A tyrosine in a surface loop marked out this site on a bacterial DUF1036 domain-containing protein, with two helices of the starting minibinder meeting over its ring.

Target sequence: MSLRFKNGYPSTIWTMIEWYHPGCPDGGDWEKAGWWKIDPGGSAIVYGDDLEDVNRYWYFYAQAADGAYWAGPYDEIVPYIAFDWCSNTANSNSFEIGMRELDINDNDDYTLTFVP

Starting binder: SNKHIFSEEDFDELEELLMDLVAAMGGRLATAEEILSIAEEFAEEYIRENPLSPEEEEEVYDEAETFGMIFYIMYLRRNGGVQH

Here is the predicted structure of the unmutated complex.
């Protein structure tokens, strides 16, 4: 079972996710990871296990090489590098984004497609 | 992944170089090619100074490219990016 992101946008995207991880060892109750680079028409498995066992709500952010982006109101700090961090972690090369909520309902498997 | 060949100090230096580039633009936006050229040169200098396996060299280039592209995309967003 997995969370899959597909790129239905005509430019390459870089994307991240954040998910519920209570008592994350380095601080906070969420875990954030990125960046998946997904070329137009491509896809990536961004989480490789049963989704509903983790949480109904997942969070993501994506940005395209042409400057387009997919965002929402859930504030987060992410770095310019590949990362897999507890939510309270940051480094000196970090910046603020707004994540969008993804409701997977009761599915253990989900695909999100980025579109214009 | 949390494992990187570049140290945090190396990434700080790269960010400073990219910030210097964008500050020098004089009223135009830096292009992806200009930003990625700085990141590639940084990786090449690191490789010249550090003995690495071919796999590690590829990782250094990948780390620099990722940093440069995420920096560029954020730079574009701040200068009129389109939200979907």
């Amino acid at each position: 079972m997995s969370l899959r992101f597909k790129n239905g946008y005509p430019s390459t995207i870089w994307t991240m996710i954040e998910w519920y991880h209570p008592g994350c060892p380095d601080g906070g109750d969420w875990e954030k990871a990125g960046w998946w680079k997904i070329d137009p028409g491509g896809s990536a498995i961004v989480y490789g296990d049963d989704l509903e066992d983790v949480n109904r709500y997942w969070y993501f952010y994506a940005q395209a090489a042409d400057g387009a982006y997919w965002a929402g109101p859930y504030d987060e700090i992410v770095p310019y590098i590949a990362f897999d961090w507890c939510s309270n972690t940051a480094n000196s090369n970090s910046f603020e984004i707004g994540m969008r909520e993804l409701d997977i309902n009761d599915n253990d498997d989900y695909t999100l497609t980025f579109v214009p | 992944s949390n494992k990187h060949i570049f140290s945090e100090e190396d990434f700080d230096e790269l960010e400073e170089l990219l910030m210097d580039l964008v500050a020098a633009m004089g009223g135009r936006l830096a292009t992806a090619e200009e930003i990625l050229s700085i990141a590639e040169e940084f990786a090449e200098e690191y490789i010249r100074e550090n003995p690495l396996s071919p796999e590690e060299e590829e990782e250094v280039y990948d780390e620099a490219e990722t940093f440069g592209m995420i920096f560029y995309i954020m730079y574009l967003r701040r200068n009129g990016g389109v939200q979907h």

Every structure and binding outcome here was computed, not measured.

That tyrosine, target Tyr80, and its neighbor Ile81 faced binder helices 1 and 3. Helix 3 continued across target Trp14, Trp35 and Phe95. The binder's N-terminal loop lay beside target Ala82 and Asp84, while its C-terminal tail paired with the target strand carrying Tyr69. Each variant below made replacements in the incumbent, meaning the best binder up to that point.

## Variant 1: Met74Ile and Gln83Asp

The Met74Ile and Gln83Asp variant, set against the starting design, was a weaker predicted binder. Position 74 in helix 3 still touched target Phe95. In the tail, Asp83 stayed against target Tyr69 but traded a hydrogen bond to the backbone of target Ala71 for a salt bridge with Arg100. The new charge pair apparently did not repay what the replacements cost.

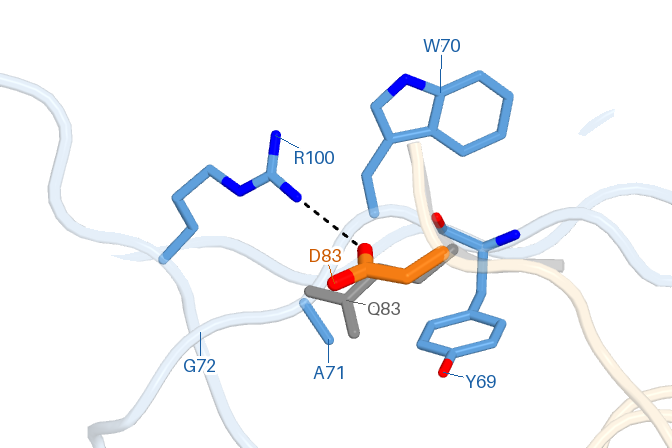
Gln83Asp, with the old side chain gray, the new one orange, and target residues including Tyr69, Ala71 and Arg100 blue. These views use one predicted model apiece and draw its polar contacts as dashes; the text counts only contacts that most of the models share.

## Variant 2: His4Gln and Glu15Asn

With His4Gln and Glu15Asn swapped in, predicted binding ended up weaker. Binder His4 had rested on target Ile81 and Ala82 and hydrogen-bonded to the latter's backbone, whereas glutamine only grazed Ile81. Nearby binder Asn2 lost its hold too. In helix 1, the shorter Asn15 hardly reached target Tyr80 and Asn93, so either replacement could have hurt.

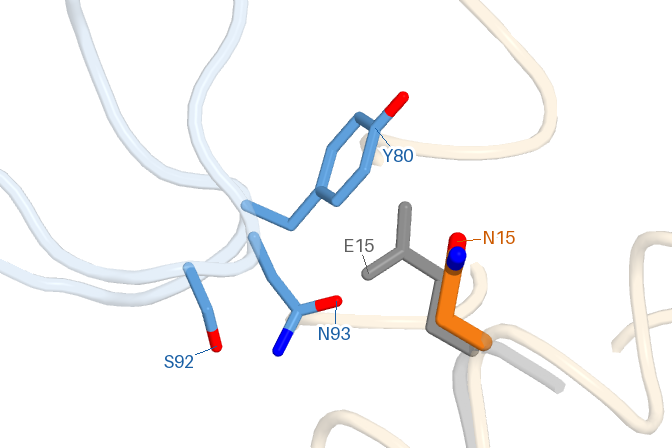
Glu15Asn beside target Tyr80, Ser92 and Asn93.

## Variant 3: His4Leu and Glu65Lys

Introducing His4Leu and Glu65Lys gave looser predicted binding. Leucine's side chain cannot hydrogen-bond to target Ala82, and binder Asn2 again let go of target Asp84 and Trp85. Position 65 made no lasting contact in either form, which suggested that His4 had been anchoring the N-terminal loop.

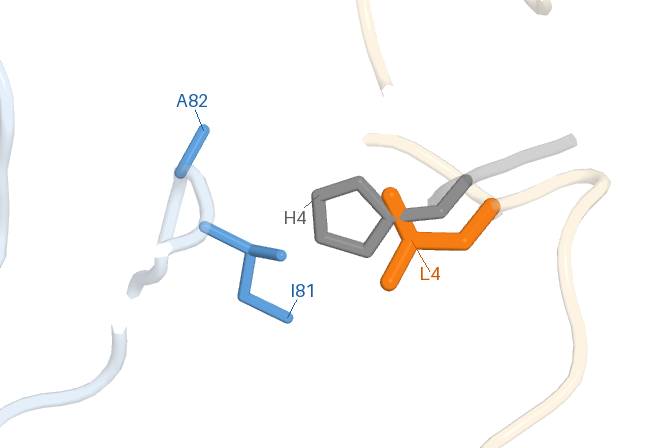
His4Leu beside target Ile81 and Ala82.

## Variant 4: Asn2Ile and Ile70Val

The Asn2Ile and Ile70Val variant, still built from the starting design, was the stronger predicted binder and became the incumbent. Ile2 exchanged asparagine's hydrogen bonds for close contact along target Ala82, Phe83 and Asp84, plausibly burying more nonpolar surface. In helix 3, Val70 kept target Trp35, Tyr80 and Phe95 but no longer reached Trp14.

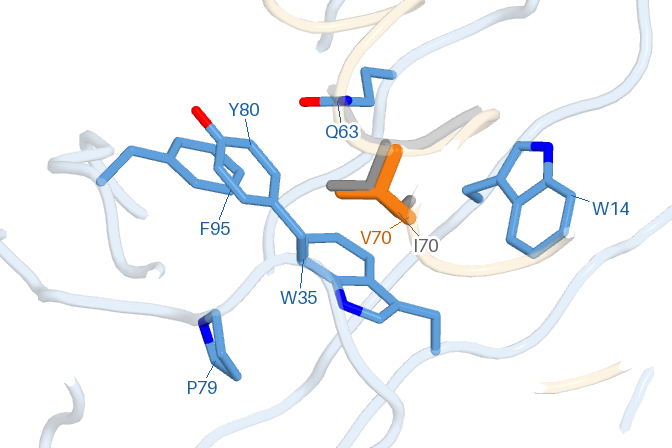
Ile70Val among target Trp14, Trp35, Tyr80 and Phe95.

## Variant 5: Asp62Glu and His84Phe

Set against the incumbent, the Asp62Glu and His84Phe variant was predicted to bind more strongly, and both replacements were kept. Position 62 stayed off the interface. The terminal Phe84 retained histidine's backbone hydrogen bonds and its contacts with target Tyr9, Trp70 and Pro116, and added Ala68. This largely hydrophobic corner probably suited the less polar ring.

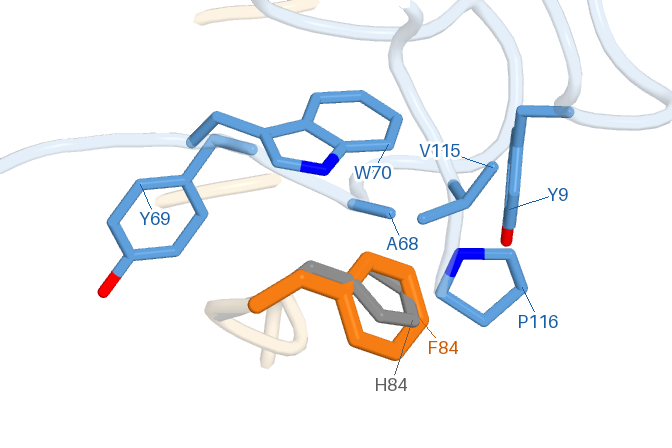
His84Phe among target Tyr9, Ala68, Trp70 and Pro116.

## Variant 6: Asp12Met and Gly81Lys

Swapping in Asp12Met and Gly81Lys left a far weaker predicted binder. Asp12 in helix 1 had hydrogen-bonded to target Ser92 and Asn93, and methionine found no stable contact in their place. Lys81 only brushed target Tyr69, while binder Val82 and Gln83 lost their hydrogen bonds to it. Removing a flexible glycine may have disturbed the tail, compounding the loss in helix 1.

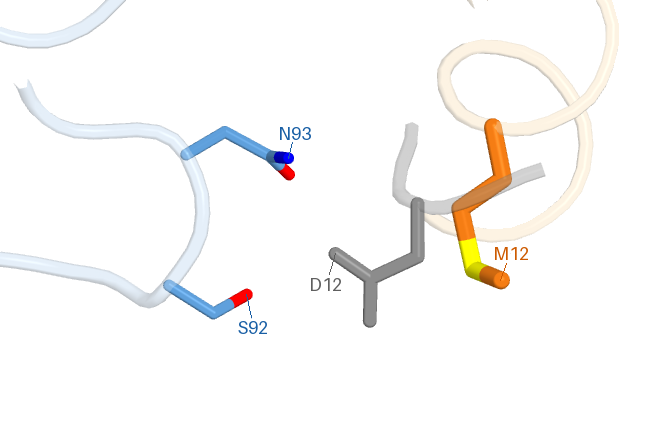
Asp12Met beside target Ser92 and Asn93.

## Variant 7: His4Trp and Ile73Leu

When His4Trp and Ile73Leu were introduced, modelled binding loosened. Trp4 still touched target Ile81 but, like glutamine and leucine there, lacked the hydrogen bond to Ala82. In helix 3, Leu73 kept target Trp14 and Gln63 while losing Ala64 and Ala65. The recurring loss at position 4 made it the likelier cause.

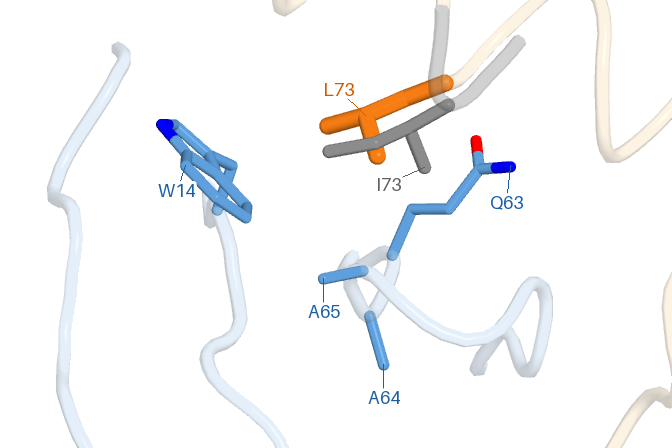
Ile73Leu beside target Trp14, Gln63, Ala64 and Ala65.

## Variant 8: Phe71Gln and Arg77Leu

Built from the incumbent, the Phe71Gln and Arg77Leu variant was the weaker predicted binder. Both positions lay in helix 3. Gln71 still met target Tyr80, but Leu77 could not reproduce arginine's hydrogen bonds to target Tyr61 and the Glu96 backbone. Binder Asp12 also lost its bonds to target Ser92 and Asn93, suggesting a disturbance that spread to helix 1.

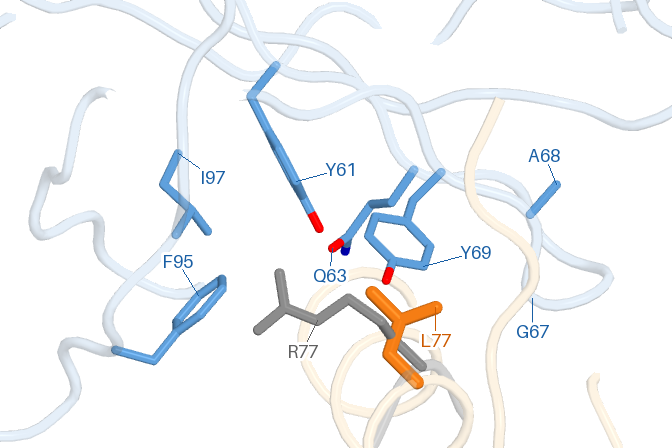
Arg77Leu near target Tyr61, Gly67 and Tyr69.

## Variant 9: Glu8Asn and Glu15His

The Glu8Asn and Glu15His variant was a stronger predicted binder than the incumbent and took its place. Asn8 gave up a hydrogen bond to target Ser92, and His15 lay against target Tyr80 and Asn93 without glutamate's bond to the latter. A ring beside Tyr80 may have helped, as may removing negative charge from helix 1 opposite an acidic target.

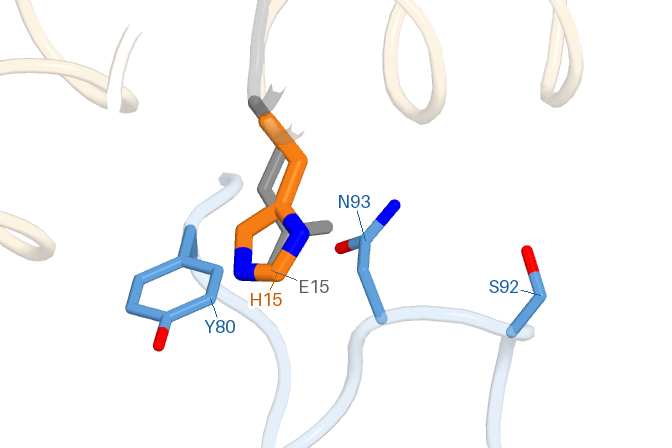
Glu15His beside target Tyr80, Ser92 and Asn93.

## Variant 10: Asp12Asn and Arg77Lys

With Asp12Asn and Arg77Lys swapped in, the binder ended up weaker in the prediction. Asn12 still hydrogen-bonded to target Ser92 and Asn93. Lys77 kept the bond to target Tyr61 but no longer lay against that residue. Arginine's flat guanidinium group or aspartate's charge may have mattered, though such similar contacts left the cause uncertain.

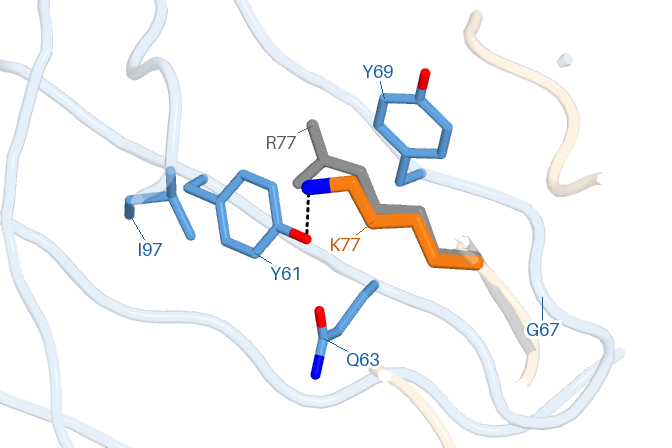
Arg77Lys near target Tyr61, Gln63 and Tyr69.

## Variant 11: Ile73Val and Val82Ala

Introducing Ile73Val and Val82Ala left predicted binding steady, so the incumbent stayed. The smaller Val73 still reached target Trp14, Gln63, Ala64 and Ala65. Binder position 82 held target Tyr69 through its backbone, which alanine could do as readily as valine.

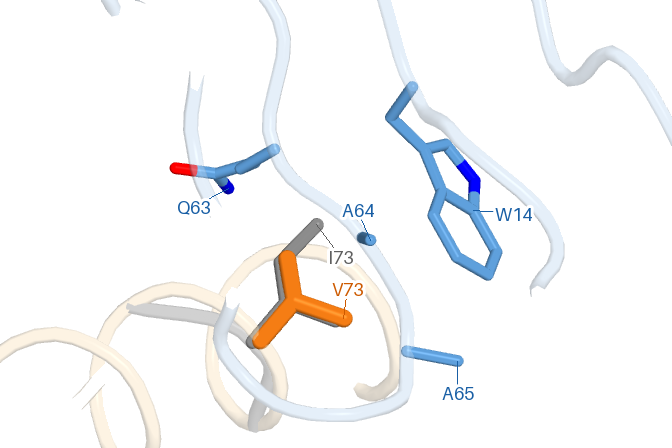
Ile73Val beside target Trp14, Gln63, Ala64 and Ala65.

## Variant 12: Phe71Trp and Phe84His

The Phe71Trp and Phe84His variant, made from the incumbent, was the weaker predicted binder. Restoring histidine removed the contact with target Ala68, consistent with a preference for phenylalanine there. However, the bulkier Trp71 may have contributed: it stayed on target Tyr80, while binder His15 lost that residue and binder Phe67 lost target Ile81.

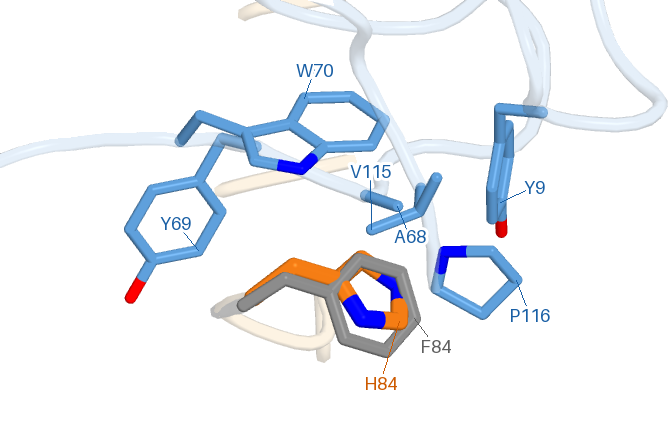
Phe84His among target Tyr9, Ala68, Trp70 and Pro116.

## Variant 13: Phe6Leu and Ser37Ala

Set against the incumbent, the Phe6Leu and Ser37Ala variant was an equivalent predicted binder and was not kept. Neither position 6 in the N-terminal loop nor position 37 in helix 2 engaged the target consistently, before or after.

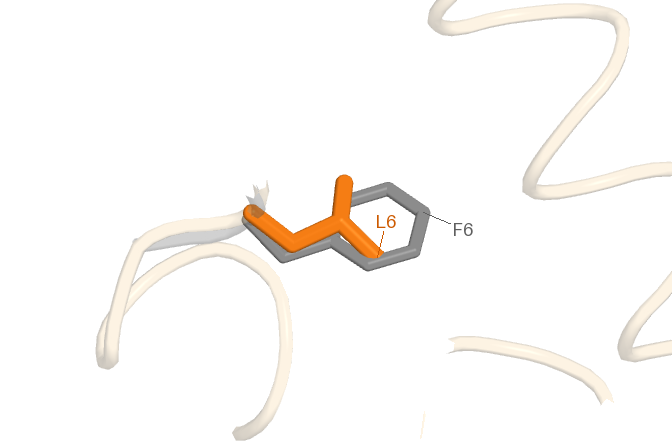
Phe6Leu, with no target residue close enough to be drawn.

## Variant 14: Tyr72Phe and Val82Ala

After Tyr72Phe and Val82Ala were swapped in, the design was expected to bind just like the incumbent, which remained. Either ring at position 72 merely skimmed target Ala65, and Ala82 preserved the backbone pairing with target Tyr69. Binder Gln83 lost its bond to target Ala71 at no evident cost, so that bond alone probably did not explain variant 1.

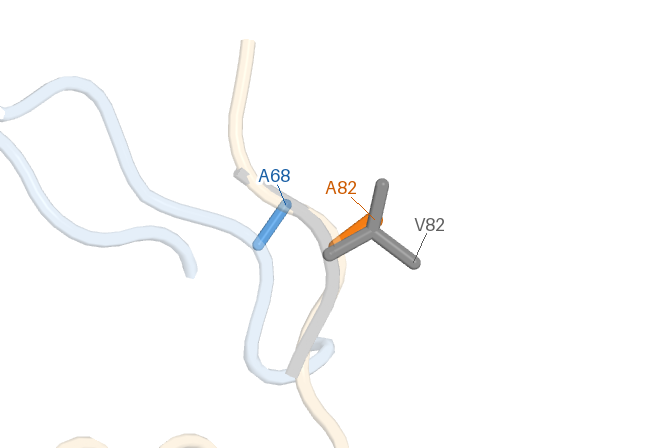
Val82Ala beside target Ala68.

## Variant 15: Phe11Tyr and Ile73Leu

With Phe11Tyr and Ile73Leu introduced, computed binding held steady, and neither was carried forward. Tyr11 in helix 1 covered target Ile81 as phenylalanine had. Leu73 again lost target Ala64 and Ala65, and its apparent tolerance here pointed further toward His4Trp as the problem in variant 7.

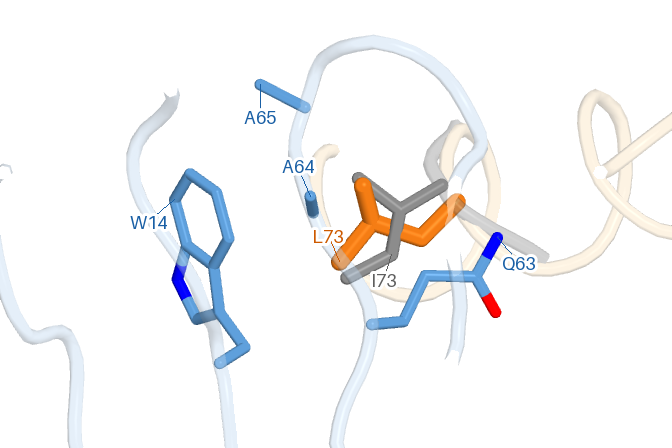
Ile73Leu near target Trp14, Gln63, Ala64 and Ala65.

## Variant 16: Phe11Trp and Thr66Asn

Built from the incumbent, the Phe11Trp and Thr66Asn variant was predicted to be neither stronger nor weaker, and was set aside. Trp11 maintained the aromatic contact with target Ile81. Asn66 in helix 3 left that residue and only brushed target Tyr80, suggesting that threonine's contact was dispensable.

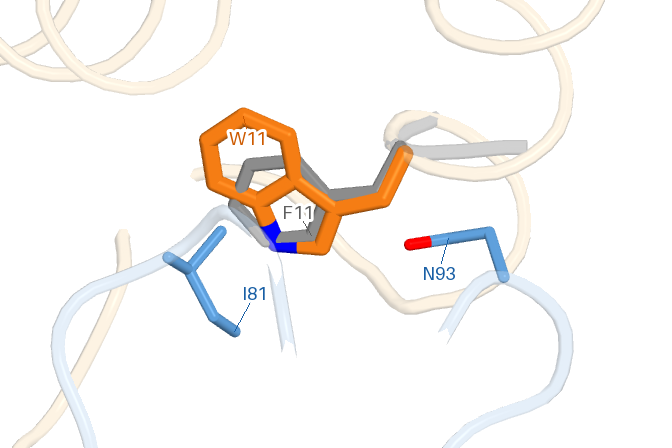
Phe11Trp beside target Ile81 and Asn93.

## Variant 17: Thr66Asn and Val70Ile

The Thr66Asn and Val70Ile variant was an equivalent predicted binder and did not displace the incumbent. Asn66 again lost target Ile81, while Ile70 regained target Trp14. Unless these effects cancelled, position 70 accepted either branched side chain, hinting that the gain in variant 4 owed more to Asn2Ile, though that was never tested alone.

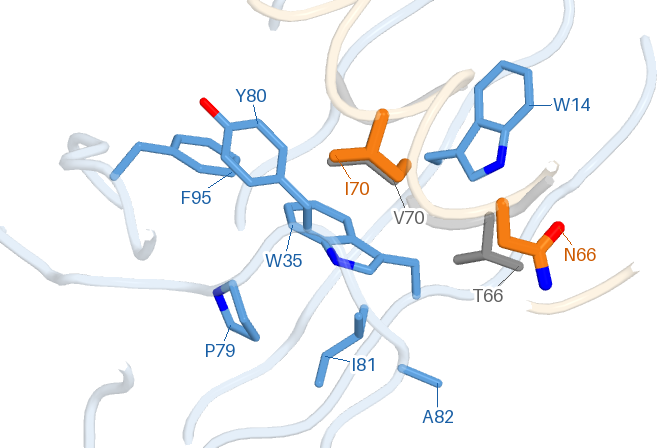
Val70Ile and Thr66Asn near target Trp14, Trp35, Tyr80, Ile81 and Phe95.

## The best design and what the target favored

The best design was variant 9, carrying Asn2Ile, Glu8Asn, Glu15His, Asp62Glu, Ile70Val and His84Phe. It was predicted to bind far better than the start, with a confidently modelled interface.

Final binder: SIKHIFSNEDFDELHELLMDLVAAMGGRLATAEEILSIAEEFAEEYIRENPLSPEEEEEVYEEAETFGMVFYIMYLRRNGGVQF

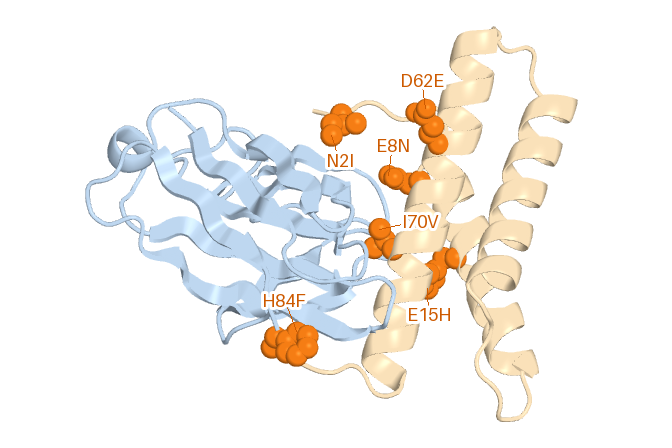
The whole final complex, with the target pale blue, the binder pale orange and side chains that differ from the start as orange spheres.

The predictions favored a hydrophobic center, with binder Phe67, Phe71, Met74 and branched aliphatic residues at 70 and 73 spread over target Tyr80, Ile81, Trp35, Phe95 and Trp14. Binder Arg77 bordered this patch at target Tyr61. In helix 1, they favored Asp12 facing target Ser92 and Asn93, and His15 by target Tyr80 in combination with binder Asn8. Phenylalanine, tyrosine or tryptophan all served at position 11.

At the binder's ends, the preferred arrangement had a nonpolar Ile2, His4 bonded to the backbone of target Ala82, a tail backbone paired with target Tyr69, and Phe84 against target Tyr9, Trp70 and Pro116.

Because replacements came in pairs, individual roles remained inferences. Still, the predictions disfavored every variant that replaced binder His4, Asp12, Phe71 or Arg77, as well as Met74Ile with Gln83Asp. The combination most worth avoiding was the one that broke both Asp12's hydrogen bonds and the backbone pairing of binder Val82.